The target was an ABC transporter ATP-binding protein from Nitrososphaerota, possibly a single domain of it. The starting design was a helical minibinder of 63 residues.

Target sequence: MDIPKVHYIVLLGFLEILDDLGGKSDVAGIASKQGLELDDLLPILESGEMLDLIQVTAGDVSITEQGHLFIVASPKVQKKMLRDIVINLDTFKKLVDLIKRSEKGRISKDEVLEFVSNQDVATQSPDGDSSNEFDWIVEWGRQALILNYDANEESISIRQR

Starting binder: MEELKKSIREKLKEIYGEEGPENAELEYESLLKVIEDPEIAEKYKKFFETFLRVLERKLKEMQ

Backbone model:
């Protein structure tokens, strides 16, 4: 189950804060300084670790080498890096394959939700925001320039390079 | 609020340039999801403010 459940710009903001702190900090300390509970950070930490941008060890969080390269990159390079990271997540690999095998090169929201159900993808709603798995797939697939979303049909297709 | 959104959108367009206007719109859409939800906006306010500071920094680096 590899779906980041945090808004992209929230994760970016967190990475920059962590870098300003020297690239490694105590998780409880960050939560306190930001006026947050630890549970509010969990979606950020889980997503950052899933993307290999941070590492969480024994109550500390640190930026990985990839995480540092990501935040200092030019905007265009950063998008290329994001595409490479997200397209190699197991969920997105399988989803792209599903879309490529579809008759029209396009699958509906219902087909995506069926796919999610079959992949045994069970995650808690991040930070109390009630976004469903479809919305997170669309956000990250579009941000990473992997997917197109048709809002009228509520369907997704592969974005051409 | 509308002036802030417009300012951010224009900065994103400048950052991504003529070759990346879709990237500017996608990043702007992600930002809207944060700033238009009062609970998310208040909870992650400092992360959003940091994002804006980084946006300004990247604009300076391009000049």
């Amino acid at each position: 189950m590899d779906i980041p459940k945090v808004h992209y710009i929230v994760l970016l903001g967190f990475l920059e804060i962590l870098d300003d702190l020297g690239g490694k900090s105590d998780v409880a300390g960050i939560a306190s300084k930001q006026g947050l509970e630890l549970d509010d950070l969990l979606p950020i930490l889980e997503s950052g670790e899933m993307l290999d941008l941070i590492q969480v060890t024994a109550g500390d969080v640190s930026i990985t080498e990839q995480g540092h390269l990501f935040i200092v990159a030019s905007p265009k390079v950063q998008k290329k890096m994001l595409r490479d990271i997200v397209i190699n997540l197991d969920t997105f690999k399988k989803l792209v394959d599903l879309i490529k095998r579809s008759e029209k090169g396009r699958i509906s929201k219902d087909e995506v939700l069926e796919f999610v159900s079959n992949q045994d993808v069970a995650t808690q709603s991040p930070d109390g925001d009630s976004s469903n798995e479809f919305d997170w797939i669309v956000e990250w697939g579009r941000q990473a320039l992997i997917l197109n979303y048709d809002a009228n049909e509520e369907s997704i297709s592969i974005r051409q390079r | 609020m509308e002036e802030l959104k417009k300012s951010i959108r224009e900065k994103l367009k400048e950052i991504y340039g003529e070759e990346g206007p879709e990237n500017a719109e996608l990043e702007y859409e992600s930002l809207l999801k944060v700033i238009e939800d009062p609970e998310i906006a208040e909870k992650y306010k400092k992360f959003f403010e940091t994002f804006l500071r980084v946006l300004e920094r990247k604009l300076k680096e391009m000049q």

The site was mostly helical. It centred on the target's stretch from His7 to Asp20, flanked by Gln34 to Asp40, Pro75 to Lys79, and Glu139 to Gln143. The binder faced it mainly with its second and third helices. All structures and effects on binding here were computed estimates, and none was measured. Each variant was compared with the parent, the best design up to that point.

Per the predictions, Lys43Glu appeared to compromise binding. Lys43, on the binder's third helix, had formed a salt bridge with target Asp40. Glutamate still lay against that aspartate, so an attraction had probably become a repulsion. Hydrogen bonds from the binder's second helix to target Glu139 and Gln143 also disappeared. The edit was dropped.

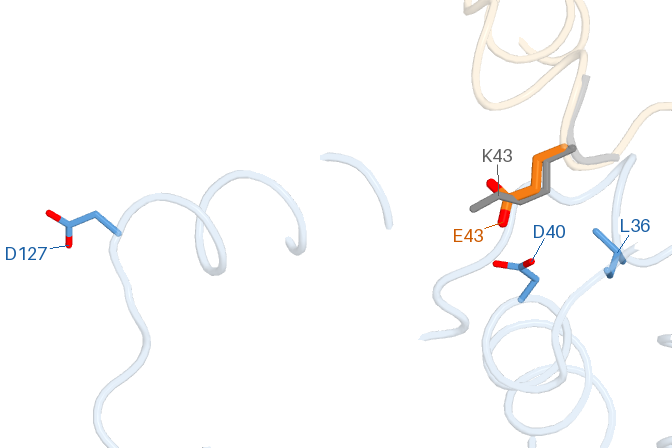
Lys43Glu near target Leu36, Asp40 and Asp127, with the old side chain gray, the new one orange and target residues blue. Here and below, any dashes link polar atoms that lie close in one sampled model; a bond that most other predictions lack is treated as absent in the text.

Introducing Tyr16Asp and Lys58Phe together decreased the binder's predicted affinity. Tyr16, on the first helix, had rested on target Pro75 and Lys79, whereas the short aspartate held no lasting contact. On the third helix, Lys58 had only grazed the target, and phenylalanine settled against target Pro75 and Gln78. That new packing may have been too little to replace the tyrosine's, but the edits' effects could not be separated. Both were dropped.

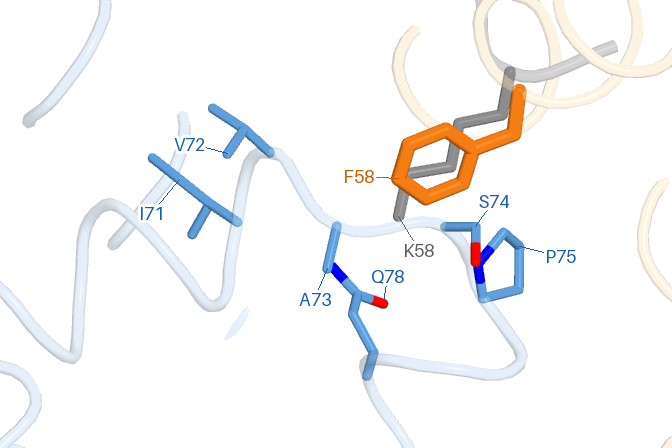
Lys58Phe beside the target segment from Ile71 to Gln78.

The Leu26Ala edit, on the second helix, left modelled affinity about the same. Alanine still touched target Arg142, although the backbone hydrogen bond to target Gln143 was gone. New polar contacts, including a salt bridge from binder Glu27 to target Lys79, may have compensated. The parent kept leucine.

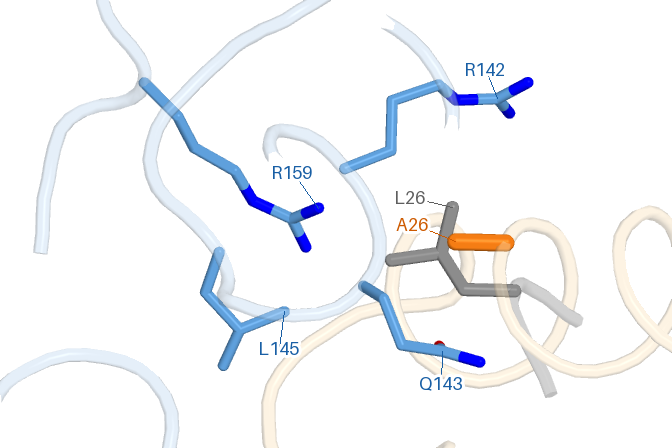
Leu26Ala with target Arg142, Gln143, Leu145 and Arg159.

The Ile15Val variant was expected to bind on par with the parent. Both side chains packed on target Pro75 from the first helix, so isoleucine's extra methyl group seemed to add little. The edit was not kept.

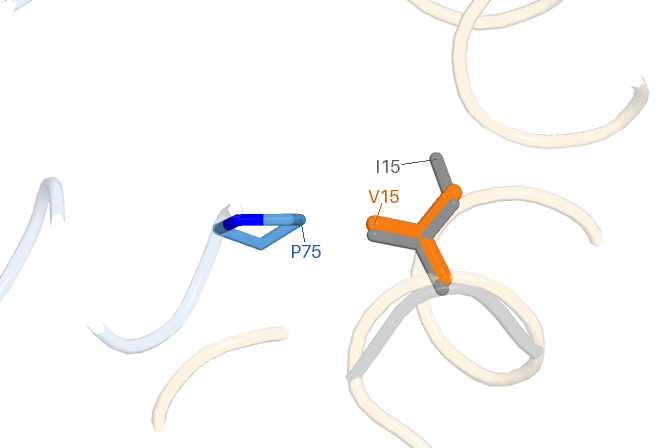
Ile15Val next to target Pro75.

The Arg57Glu variant was predicted to be about as good a binder as the parent. Arg57, late in the third helix, had paired with target Glu16, and glutamate made no stable contact. The salt bridge was apparently dispensable, perhaps because water competes well for exposed charges. Arginine stayed.

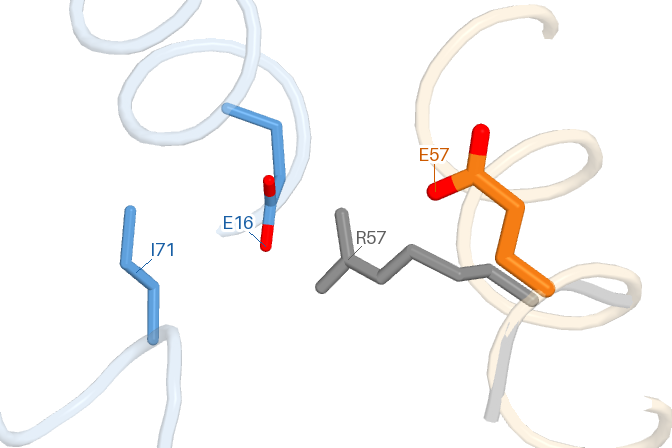
Arg57Glu with target Glu16 and Ile71.

In the calculations, Tyr44Arg appeared to compromise binding severely. The third-helix tyrosine had packed on target Val10, Leu36 and Ile44 and hydrogen-bonded to the backbone of target Asp40. Arginine traded all of this for packing and a salt bridge with Asp40, while binder Lys43 stopped packing there. An added charge pair seemed a poor substitute for a ring covering a hydrophobic patch. The edit was dropped.

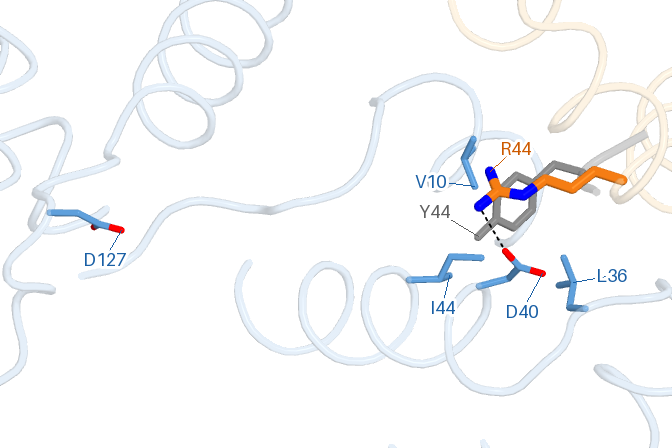
Tyr44Arg among target Val10, Leu36, Asp40 and Ile44.

Introducing Glu29Tyr into the second helix lowered predicted affinity. Glutamate had formed a salt bridge with target Arg142, and tyrosine found no lasting partner. Unlike the pair at binder position 57, this one appeared to matter, and the parent kept it.

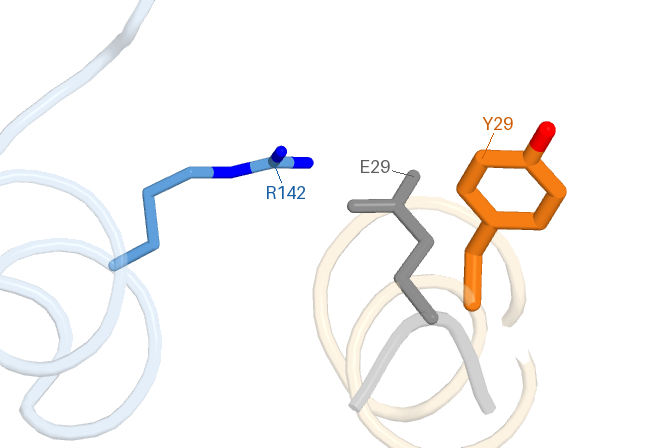
Glu29Tyr beside target Arg142.

The Asp37Asn edit did not appreciably alter computed affinity. The position lay in the loop between the binder's second and third helices, and neither side chain engaged the target consistently, so the charge presumably had little to act on. The edit was not kept.

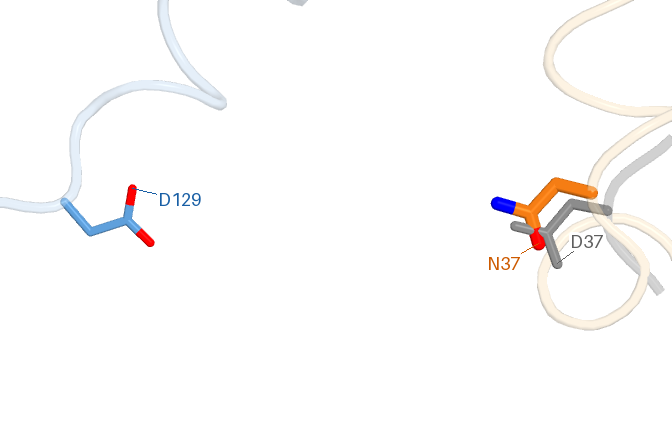
Asp37Asn with target Asp129.

The Ile40Gln variant was expected to bind about as well as the parent. Isoleucine, early in the third helix, had packed on target His7, which glutamine only brushed. Meanwhile binder Ser30 gained hydrogen bonds to the backbone of target Tyr8 and Ile9, possibly offsetting the loss. The parent was unchanged.

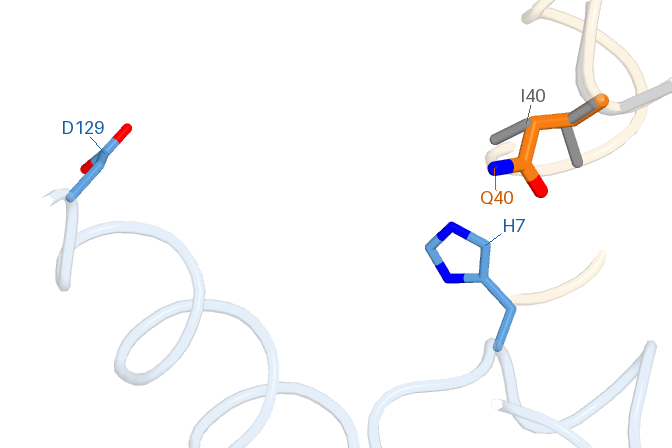
Ile40Gln near target His7 and Asp129.

The Arg53Ala variant was modelled as roughly the parent's equal. Alanine gave up the salt bridge from the third helix to target Asp20 and made no contact in its place. As with Arg57, a pairing with this acidic edge of the site seemed optional. Arginine was retained.

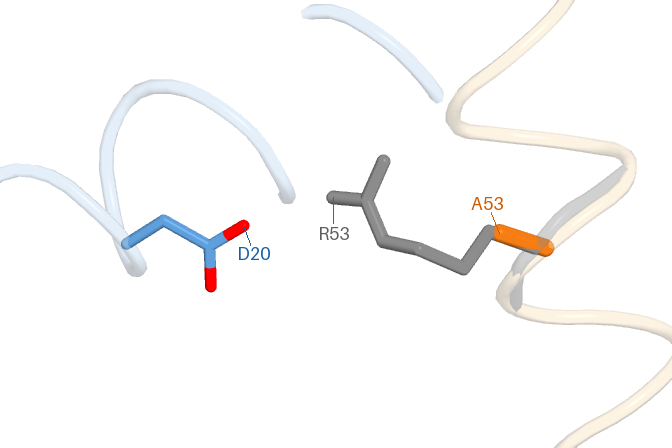
Arg53Ala opposite target Asp20.

Per the predictions, Phe51Tyr appeared to boost binding. Both rings packed from the third helix onto target Ile9 and Leu12, and the added hydroxyl showed no hydrogen bond to the target, so the contacts did not explain the gain. This variant became the parent.

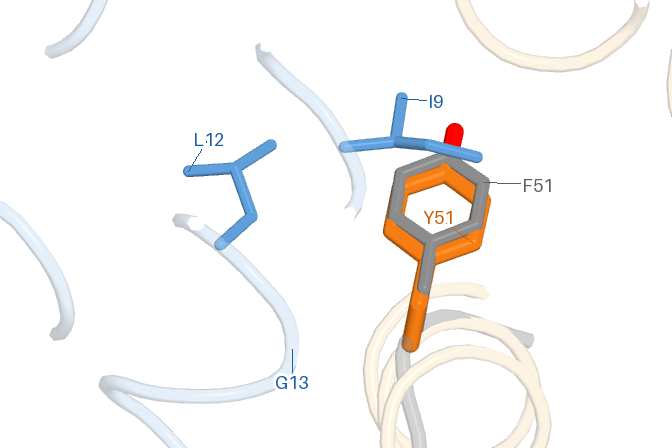
Phe51Tyr against target Ile9, Leu12 and Gly13.

Introducing Glu27Thr into the second helix increased predicted affinity. Glutamate had hovered near target Tyr8, Ile9, Leu12, Lys79 and Gln143 without firmly engaging them. Threonine packed on Tyr8 and Ile9, where a small uncharged side chain with a methyl group plausibly fitted better than a carboxylate. Binder Ser30 also gained packing on target Ile9, and binder Phe47 on target Val10. Some packing by the first helix was lost, as was the salt bridge from binder Glu19 to target Lys76. The edit was carried forward alongside Tyr51.

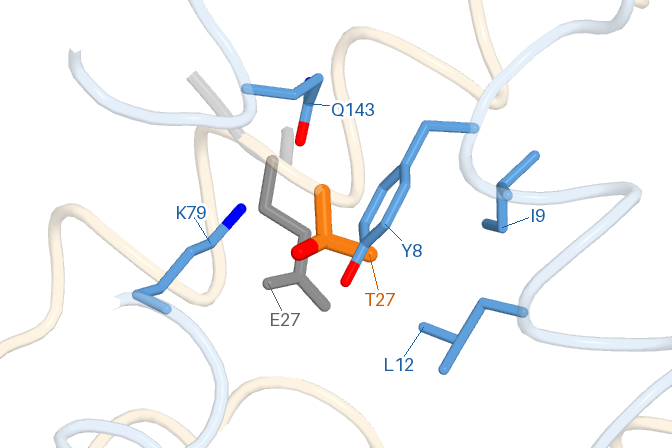
Glu27Thr with target Tyr8, Ile9, Leu12, Lys79 and Gln143.

The Ile35Val edit left modelled affinity essentially unchanged. Neither residue kept contact with the target from this spot at the end of the second helix, which probably explained the indifference. The edit was not kept.

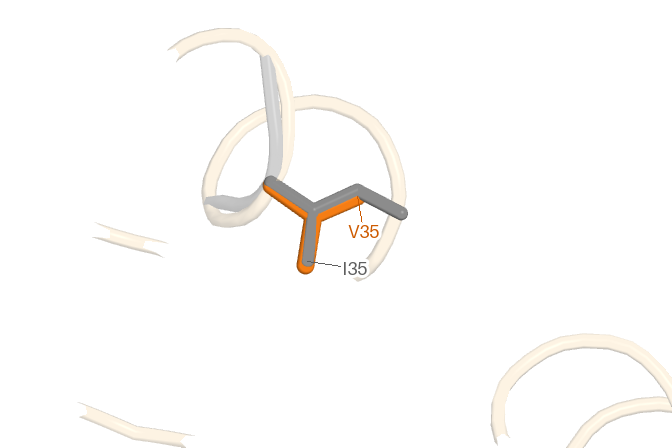
Ile35Val, with no target residue close enough to be drawn.

The Arg57His variant was expected to bind on par with the parent. In this parent, Arg57 lay against target Asp20 and formed a salt bridge with it, whereas histidine scarcely reached it. The outcome agreed with Arg57Glu in suggesting that the position needed no positive charge. Arginine again stayed.

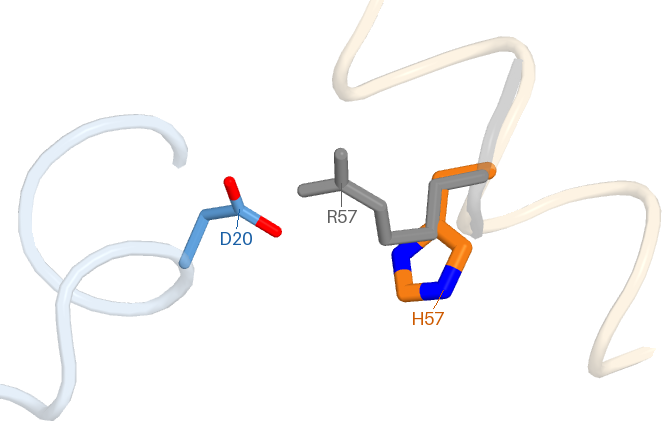
Arg57His near target Asp20.

The Lys58Tyr variant was predicted to be a worse binder than the parent. By now Lys58 formed a salt bridge with target Glu16 and a hydrogen bond to the backbone of target Ile71. Tyrosine instead packed on target Pro75 and hydrogen-bonded to target Gln78, and binder Thr27 lost its packing on target Ile9. The ring's contacts seemed worth less than those given up. This echoed the earlier Phe58 variant, though that one had carried a second edit. Lysine was retained.

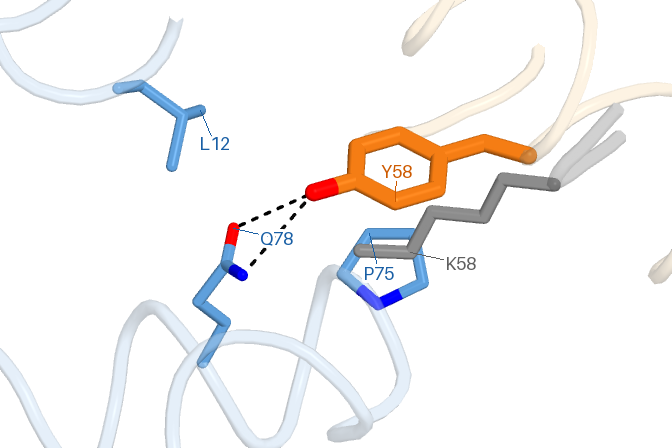
Lys58Tyr with target Leu12, Pro75 and Gln78, the old binder laid onto the new pose.

In the calculations, Lys46Tyr appeared to weaken binding greatly. Lysine had packed from the third helix on target Gln34, and tyrosine kept that contact while adding target Ile17. The local contacts therefore did not explain the drop. On the second helix, however, binder Thr27 and Ser30 stopped packing on target Ile9, and binder Leu26 on target Gln143, so the bulky ring may have shifted how the binder sat. The edit was dropped.

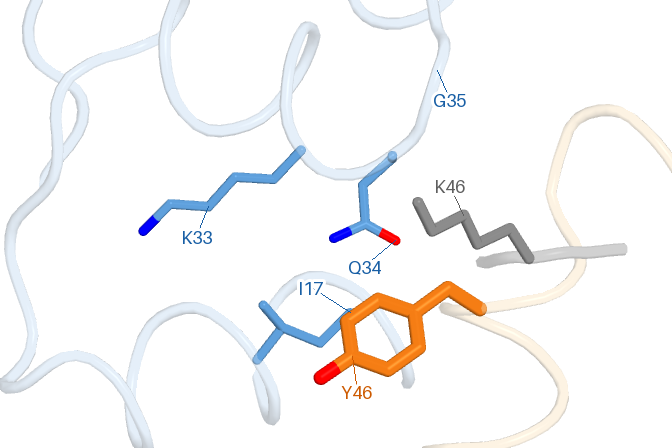
Lys46Tyr beside target Ile17, Lys33, Gln34 and Gly35.

Introducing Ser30Arg and Val34Thr into the second helix sharply decreased predicted affinity. Ser30 had hydrogen-bonded to target Glu139 and to the backbone of target Tyr8 and Ile9. Arginine lost these bonds and lay against the like charge of target Arg142, whose salt bridge with binder Glu29 also broke. Thr34 kept valine's contact with target His7 and added target Ile9. Arg30 looked the likelier cause, but neither edit was tested alone. Both were dropped.

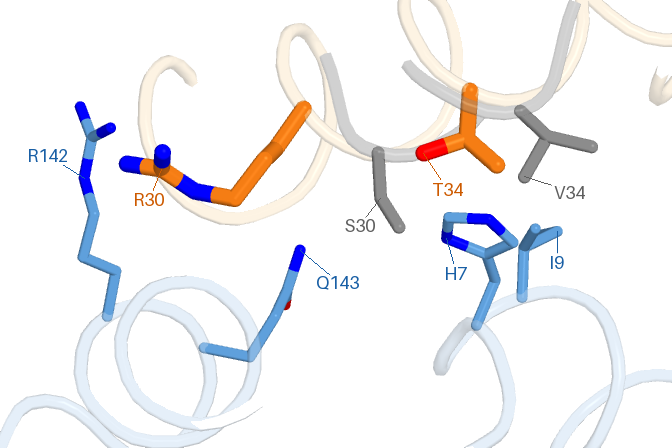
Ser30Arg and Val34Thr with target His7, Ile9, Arg142 and Gln143, the old binder laid onto the new pose.

The paired Phe47Tyr and Val54Ala edits, on the third helix, greatly reduced computed affinity. Phe47 had sat among target Val10, Gly13, Phe14, Ile17, Gln34 and Leu36. Tyrosine kept those neighbours and added target Ile44, but brought a hydroxyl into a largely nonpolar pocket. Val54 had covered target Glu16, Ile17 and Asp20, of which alanine reached only Glu16. A buried polar group, thinner packing or both could have been responsible. Neither edit was kept.

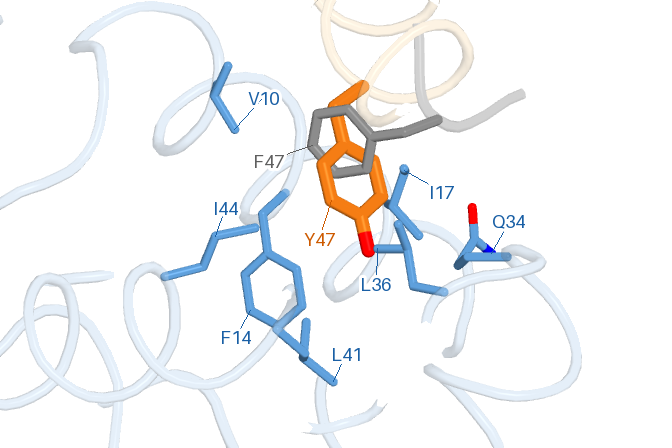
Phe47Tyr among target Val10, Phe14, Ile17, Gln34, Leu36, Leu41 and Ile44.

The variant with Pro21Leu and Asn23Glu was expected to bind more strongly than the parent. Both positions lay at the start of the second helix. Asn23 had packed on target Lys79. Glutamate kept that contact, added target Pro75 and formed a salt bridge with target Lys76, a sensible match for this basic patch. Neither Pro21 nor Leu21 held contact with the target, though the swap might have affected the helix itself. The gain could not be assigned to either edit alone, and both were carried forward.

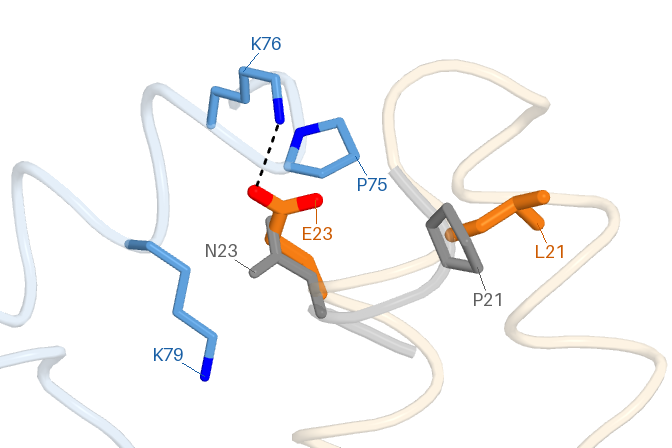
Asn23Glu and Pro21Leu, with target Pro75, Lys76 and Lys79.

That variant was the best overall, differing from the start by Pro21Leu, Asn23Glu, Glu27Thr and Phe51Tyr. Its interface was modelled with confidence, and its predicted binding was far better than the starting design's.

Final binder: MEELKKSIREKLKEIYGEEGLEEAELTYESLLKVIEDPEIAEKYKKFFETYLRVLERKLKEMQ

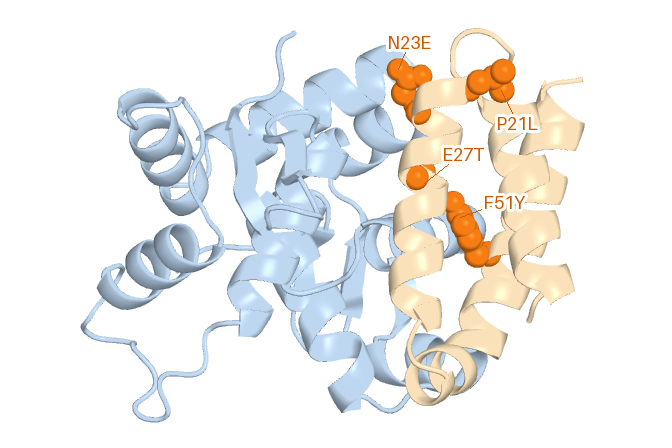
The final complex, with the target pale blue, the binder pale orange and side chains that differ from the start as orange spheres.

Overall, the predictions favored an aromatic core on the binder's third helix. Tyr44 covered target Val10 and Leu36, Phe47 filled the pocket by target Phe14 and Ile17, and tyrosine outdid phenylalanine at position 51, over target Ile9. On the second helix, they favored small uncharged side chains, Thr27 and Ser30, against target Tyr8 and Ile9. Around this core, the preferred charges were binder Lys43 facing target Asp40, binder Glu29 facing target Arg142 and binder Lys58 facing target Glu16. Binder Glu23 near target Lys76 was favored too, though only tested together with Leu21.

Binder positions 15, 26, 35, 37, 40, 53 and 57 tolerated the edits tried. The predictions argued against like charges facing target Asp40 or Arg142, arginine in place of binder Tyr44, aromatic rings at binder positions 29, 46 and 58, and the combination of a hydroxyl at position 47 with a smaller side chain at 54.